Researcher: The target is a eukaryotic cystatin domain-containing protein: MSSVSKNQMGPVKDVDPKIAEIVSTREIKHAAIHALHEKHRENKMHKFVEDNFQEHVQAWKPLKYAEEVVAYGVNYFVKVQIAPTLCVHIRVHRQKHHDVWDFYSLHETIKHNQATCIWTIDEPLVYFNA

The starting nanobody, numbered sequentially along the chain, is: QVQLVESGGGLVQPGGSLRLSCAASGFTSDKILYAWFRQAPGKEREGVSWLLAITGDTTYVDSVKDRFTISRHNANNTVYLQMNMLKPEDTAIYYCAALPLSGRVRIGRSSYYWGQGTQVTVSS

Predicted complex (target, then binder):
Amino acid sequence: MSSVSKNQMGPVKDVDPKIAEIVSTREIKHAAIHALHEKHRENKMHKFVEDNFQEHVQAWKPLKYAEEVVAYGVNYFVKVQIAPTLCVHIRVHRQKHHDVWDFYSLHETIKHNQATCIWTIDEPLVYFNA
Amino acid sequence: QVQLVESGGGLVQPGGSLRLSCAASGFTSDKILYAWFRQAPGKEREGVSWLLAITGDTTYVDSVKDRFTISRHNANNTVYLQMNMLKPEDTAIYYCAALPLSGRVRIGRSSYYWGQGTQVTVSS
Repeated sequence: MSSVSKNQMGPVKDVDPKIAEIVSTREIKHAAIHALHEKHRENKMHKFVEDNFQEHVQAWKPLKYAEEVVAYGVNYFVKVQIAPTLCVHIRVHRQKHHDVWDFYSLHETIKHNQATCIWTIDEPLVYFNA
Repeated sequence: QVQLVESGGGLVQPGGSLRLSCAASGFTSDKILYAWFRQAPGKEREGVSWLLAITGDTTYVDSVKDRFTISRHNANNTVYLQMNMLKPEDTAIYYCAALPLSGRVRIGRSSYYWGQGTQVTVSS
């Protein structure tokens, strides 16, 4: 690694088997679904989260990812399908010197004038710092 | 102070049932992923079931699906594992675990709170 840049997300790629495995661990999957559920309660957005959370856990399919190399590890931004037309975008981090992964957040957007973490499958994965 | 105290382990014949209990105290919110893990002799500790406290949603590994049921009694914050149709391969120390979901969520054993474990032995 020759350099680390702030807020420099690399190109979006099809997810590879290693990244798919990591973001599909029970800990990350449940942390992400919990974050989605909490946002739904906070904003009362029933239309975008009509399927039960069990269905989202079972439909969980990573599609795309990008990475940002930073001083103390790598940030991964991952587009994950949770229903036929719906996705979440998650941020996880791998520590530089340890095989330790952290779930950071879901990418928040605005739909119907309310914050949500639900994206459509066609919306692009973009950088977020949250 | 967070504490998890397991009980209900024991010796049971194949095909039998046991109900494990985990008294959870010291948590102030429903932002918890509760889990049961087990460790068989000579093997790594593995998760077997999970319960997301805020929604009640549950998941299981395939080897225990339809035989084990995780549940939670909200009033006394006790997490249960009902184990039916027990097999010799279910023999293990069973651990109650809790993963706080507030803020960053670290993957790995250090991120869970752990009980001390209860032995389950399935033998004829």

Modeller: All structures and binding outcomes here are computed, not measured.

Researcher: What does T59D, in the binder's CDR2, do in the first round?

Modeller: Predicted affinity increases greatly. Threonine hydrogen-bonds to target R26, whereas aspartate forms a salt bridge with it and adds a hydrogen bond to H30. A negative charge seems well suited to this basic face of the target's helix. Binder L52 and D57 also gain contact with target F53. The substitution is carried forward.

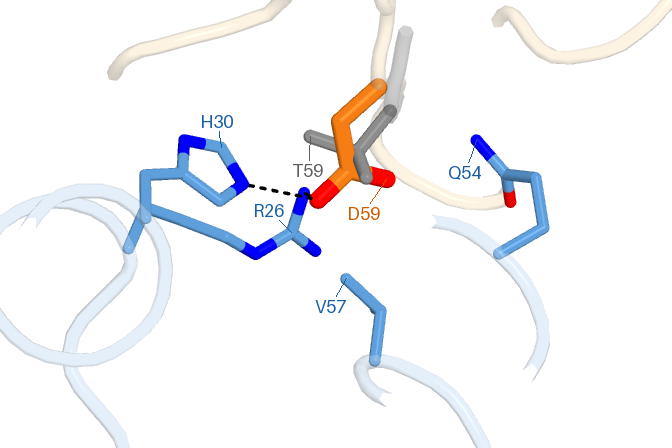
T59D beside target R26, H30, Q54 and V57, with the old side chain gray, the new one orange and target residues blue. These views use one predicted model apiece and draw its polar contacts as dashes; the text counts only contacts that most of the models share.

Researcher: How about L101I and Y112G, both in CDR3?

Modeller: The variant is a poorer predicted binder than the best design so far, and is dropped. Isoleucine keeps leucine's contact with target A31 and adds H34. Glycine, however, gives up the tyrosine's packing and hydrogen bond with target E27. That loss is a plausible cause, though the two substitutions aren't separated.

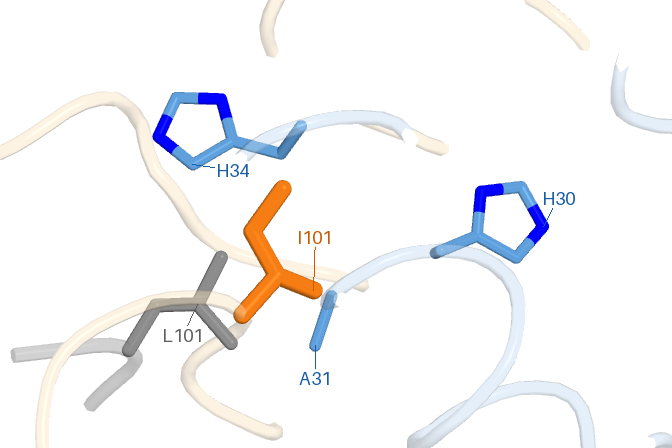
L101I with target H30, A31 and H34.

Researcher: And L33R in CDR1 together with V105K in CDR3?

Modeller: Predicted affinity decreases sharply, and the model finds no reliable docking, so neither stays. Binder L33 normally rests against target H30, while V105 touches A31 and F103 and pairs with the F103 backbone. Long, charged side chains may fit badly where small hydrophobic ones pack, but either could be responsible.

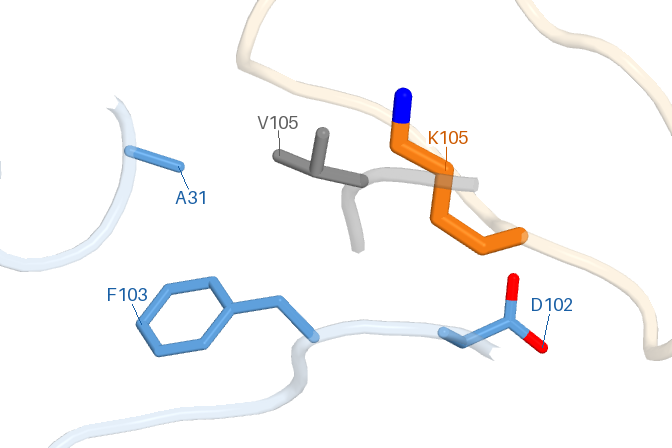
V105K overlaid on the earlier design's complex, near target A31, D102 and F103.

Researcher: What happens with L52V in CDR2?

Modeller: Predicted affinity is essentially unchanged. Leucine lies against target H34 and F53, while the shorter valine only grazes H30 and H34. The extra reach apparently matters little, at least when the replacement is still hydrophobic. With nothing gained, leucine stays.

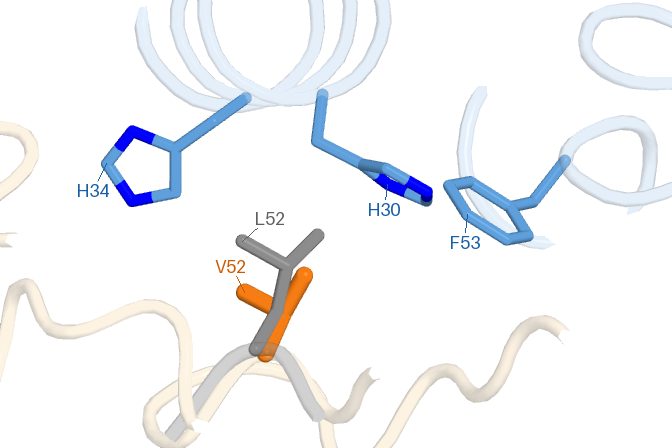
L52V with target H30, H34 and F53.

Researcher: Next comes T58H in CDR2, with I107W in CDR3.

Modeller: That makes a much poorer predicted binder, with no dependable placement on the target, and it is discarded. Binder T58 hydrogen-bonds through its backbone to target Q54. Binder I107 nestles against target I28 and W101 and pairs with the W101 backbone. Tryptophan may be too bulky there, although the histidine could also contribute.

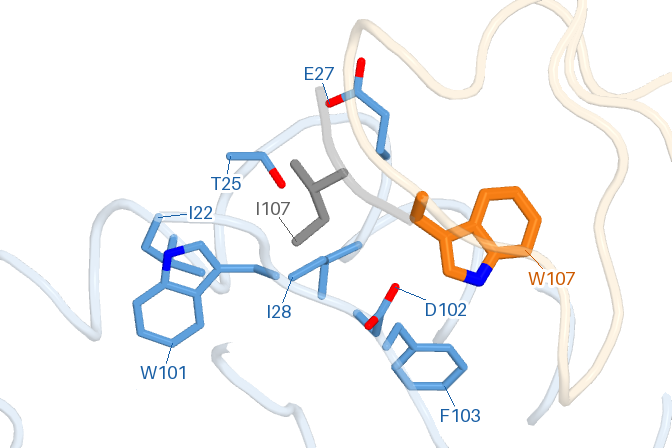
I107W superimposed on the earlier design's complex, among target I22, T25, E27, I28 and W101 to F103.

Researcher: What about L52H, paired with R104S in CDR3?

Modeller: Predicted affinity decreases steeply, so both are set aside. Histidine hydrogen-bonds to target H34 but lacks leucine's contact with F53. Serine touches target D102 instead of Y104, and the neighbouring binder V105 loses its packing against target F103. A more polar residue at 52 or a loosened CDR3 could each explain the result.

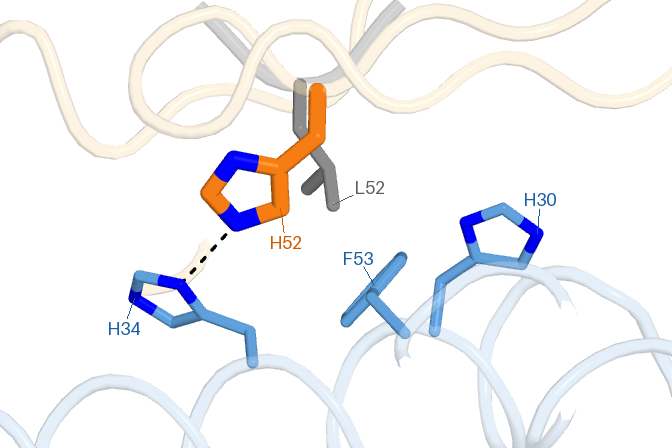
L52H with target H30, H34 and F53.

Researcher: How do L99P and I107V fare in CDR3?

Modeller: This is a far poorer predicted binder, and neither is retained. No convincing complex emerges, so there are no new contacts to compare with those of L99 on target E27 and I107 on I28 and W101. Valine only trims a carbon, whereas proline constrains the backbone and might reshape the loop. That makes proline the likelier culprit, without establishing it.

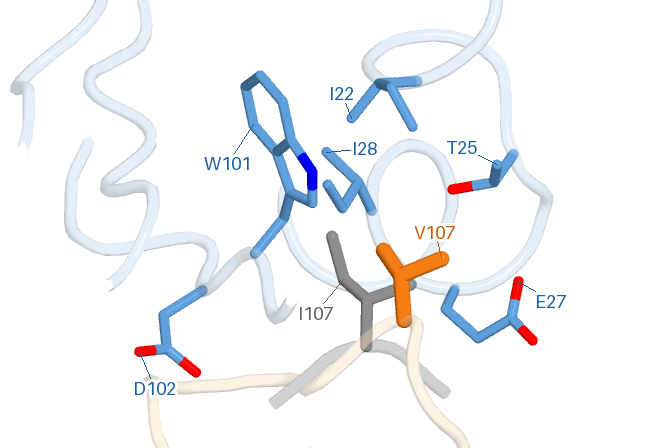
I107V with target I22, T25, E27, I28, W101 and D102.

Researcher: Suppose CDR2 takes I54S and D59T.

Modeller: Predicted affinity decreases markedly and the binding arrangement becomes uncertain, so the pair is rejected. Binder I54 only brushes target H34, but D59 supplies the salt bridge to R26 and the hydrogen bond to H30. Returning to threonine undoes the first round's substitution, which probably explains much of the loss. Serine's share is unknown.

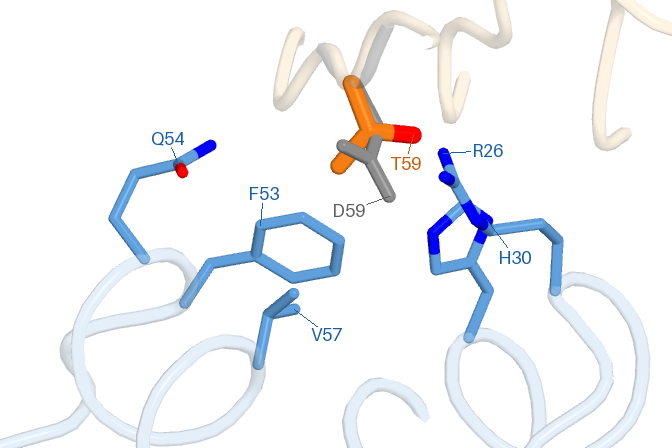
D59T laid over the earlier design's complex, with target R26, H30, F53, Q54 and V57.

Researcher: What does L33F do by itself?

Modeller: It gives a poorer predicted binder, and leucine remains. Both side chains contact target H30, so the ring finds no new partner. Meanwhile binder V105 stops packing against target F103. The added bulk may shift the way the nanobody sits, though the contacts don't show how.

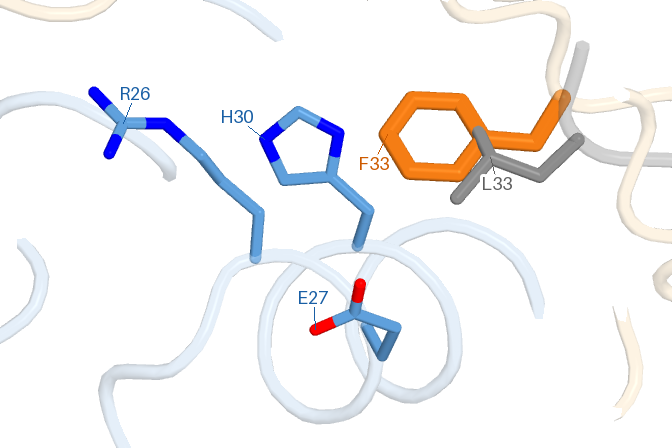
L33F with target R26, E27 and H30.

Researcher: And R104L with R106L, in CDR3?

Modeller: Here predicted affinity decreases, and both arginines stay. At binder position 104, leucine still touches target Y104. At 106, it still touches target D102, but loses the salt bridge and the contact with V100. An acidic residue on this strand plausibly prefers a positive partner. Binder W50 and V105 also lose some packing, so the cause isn't isolated.

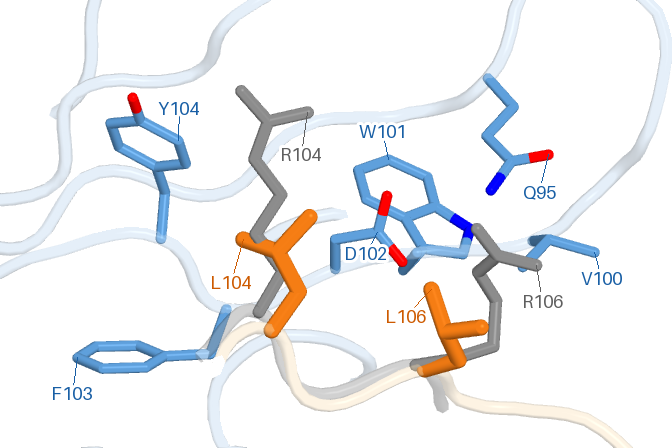
R104L and R106L beside target Q95 and V100 to Y104.

Researcher: What is the effect of D59Y?

Modeller: The result is a much poorer predicted binder that cannot be placed with confidence, so aspartate is kept. Tyrosine cannot form the salt bridge to target R26, and its ring may crowd H30. Both neutral residues seen here do worse than aspartate, suggesting that a compact acid is what fits.

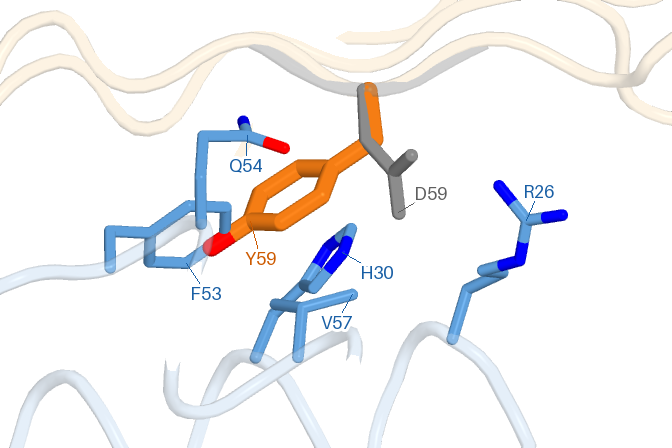
D59Y overlaid on the earlier design's complex, near target R26, H30, F53, Q54 and V57.

Researcher: How does W50R, in CDR2, compare?

Modeller: Predicted affinity decreases a great deal, with no trustworthy binding geometry, and tryptophan stays. Its broad ring lies against target R26 and H30, and aromatic faces make good partners for such side chains. Arginine removes that surface and would put a positive charge next to R26, probably causing repulsion.

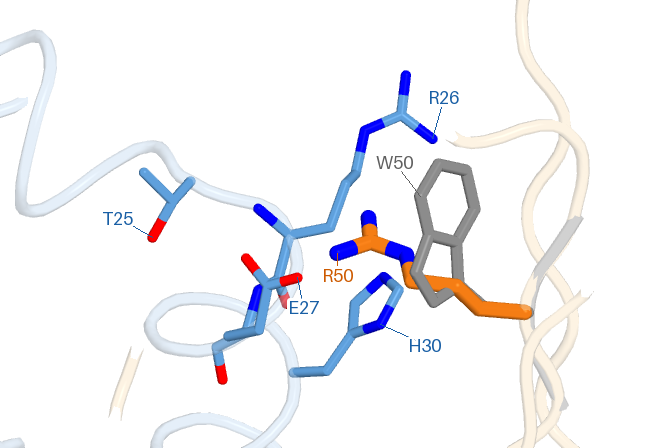
W50R superimposed on the earlier design's complex, with target T25, R26, E27 and H30.

Researcher: What comes of L99F and R109L in CDR3?

Modeller: Together they make a far better predicted binder, and both are carried forward. Phenylalanine contacts target E27 just as leucine does, and neither residue at 109 steadily touches the target, so local contacts don't explain it. Elsewhere, binder D59 gains a salt bridge to target K29, L52 reaches I33 and I54 reaches H37, while a few other contacts disappear. The nanobody may settle differently, but neither substitution can take the credit alone.

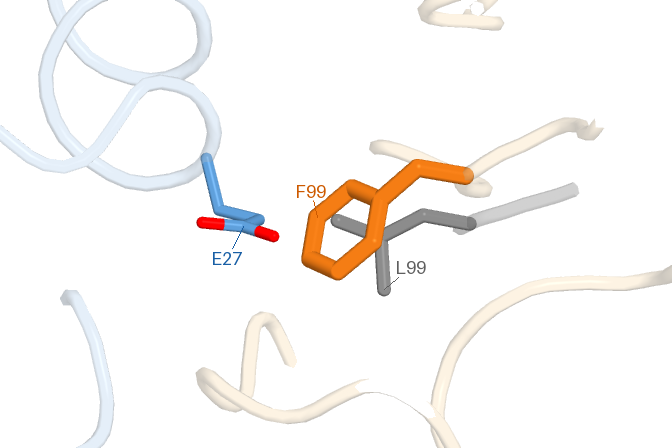
L99F with target E27.

Researcher: Then D57S in CDR2, with G103K in CDR3?

Modeller: Predicted affinity increases, and this becomes the best design so far. Aspartate touches target F53 and V57 and hydrogen-bonds to the Q54 backbone, while serine simply sits against F53 and Q54. Binder position 103 has no lasting target contact either way. The contacts offer no clear reason. Removing a charge beside hydrophobic residues might help, as might replacing a flexible glycine.

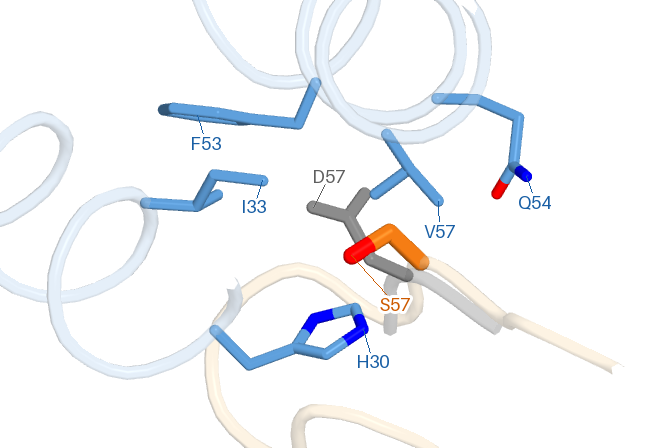
D57S with target H30, I33, F53, Q54 and V57.

Researcher: What does the model make of L52D?

Modeller: It is a much poorer predicted binder, so leucine is retained. Aspartate hydrogen-bonds to target H30 and H34, but loses leucine's contact with I33. Binder K31 also loses its packing on target H34, and I54 and T55 lose H37. The new bonds probably don't repay the cost of burying a charge. A preference for hydrophobic residues would fit the valine and histidine variants too.

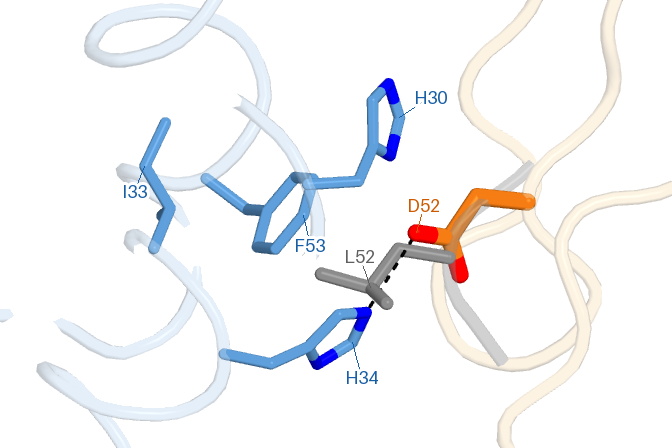
L52D with target H30, I33, H34 and F53.

Researcher: And I107T?

Modeller: Predicted affinity stays about level, and the substitution isn't adopted. Threonine loses isoleucine's contacts with target I22 and T25 but keeps I28, W101 and the backbone pairing. It also adds a hydrogen bond to the W101 backbone, which may offset the lost packing. This tolerance of a smaller residue further implicates proline in the L99P and I107V round.

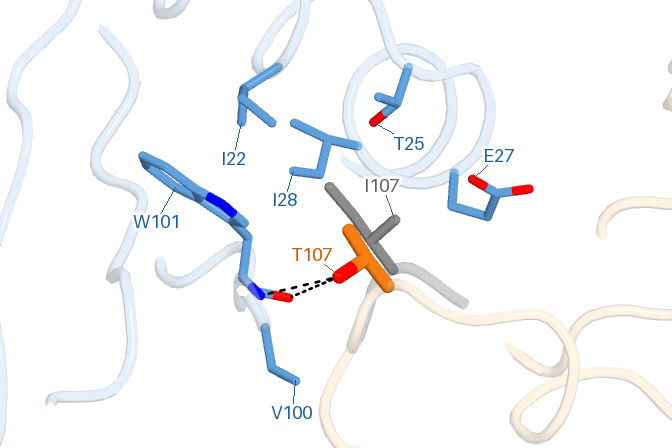
I107T with target I22, T25, E27, I28, V100 and W101.

Researcher: Which design comes out best overall?

Modeller: The one carrying D57S, T59D, L99F, G103K and R109L. It is a far better predicted binder than the start, with a confidently modelled interface: QVQLVESGGGLVQPGGSLRLSCAASGFTSDKILYAWFRQAPGKEREGVSWLLAITGSTDYVDSVKDRFTISRHNANNTVYLQMNMLKPEDTAIYYCAAFPLSKRVRIGLSSYYWGQGTQVTVSS

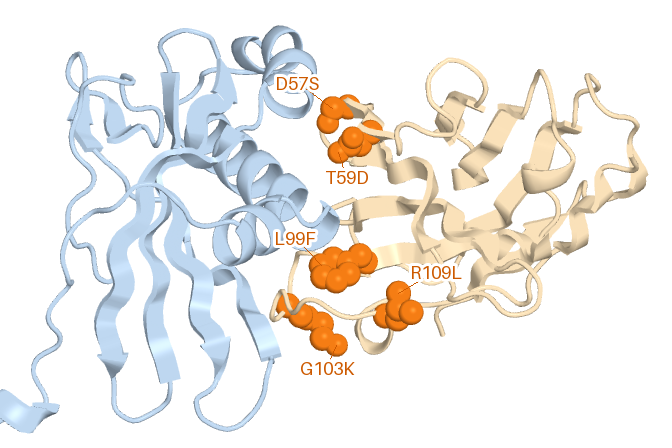
The final complex, with the target pale blue, the binder pale orange and side chains that differ from the start as orange spheres.

Researcher: So what does this target want from a binder?

Modeller: Along the target's helix, the predictions favor a compact acid at binder position 59, facing R26, K29 and H30. They also favor tryptophan at 50 against R26, leucine at 33 against H30, and a modest hydrophobic residue at 52 by H34. Binder F99 and Y112 cover target E27, though their support comes from paired substitutions.

Along the target's strand, the favored designs pair the backbones of binder 105 and 107 with target F103 and W101. They keep valine at 105, isoleucine or threonine at 107, and arginine at 106 opposite target D102.

The predictions argue against losing the acid at 59, a positive charge at 50, a negative one at 52, or phenylalanine at 33. Less certainly, they disfavor charges at 33 and 105, proline at 99, glycine at 112 and a large ring at 107.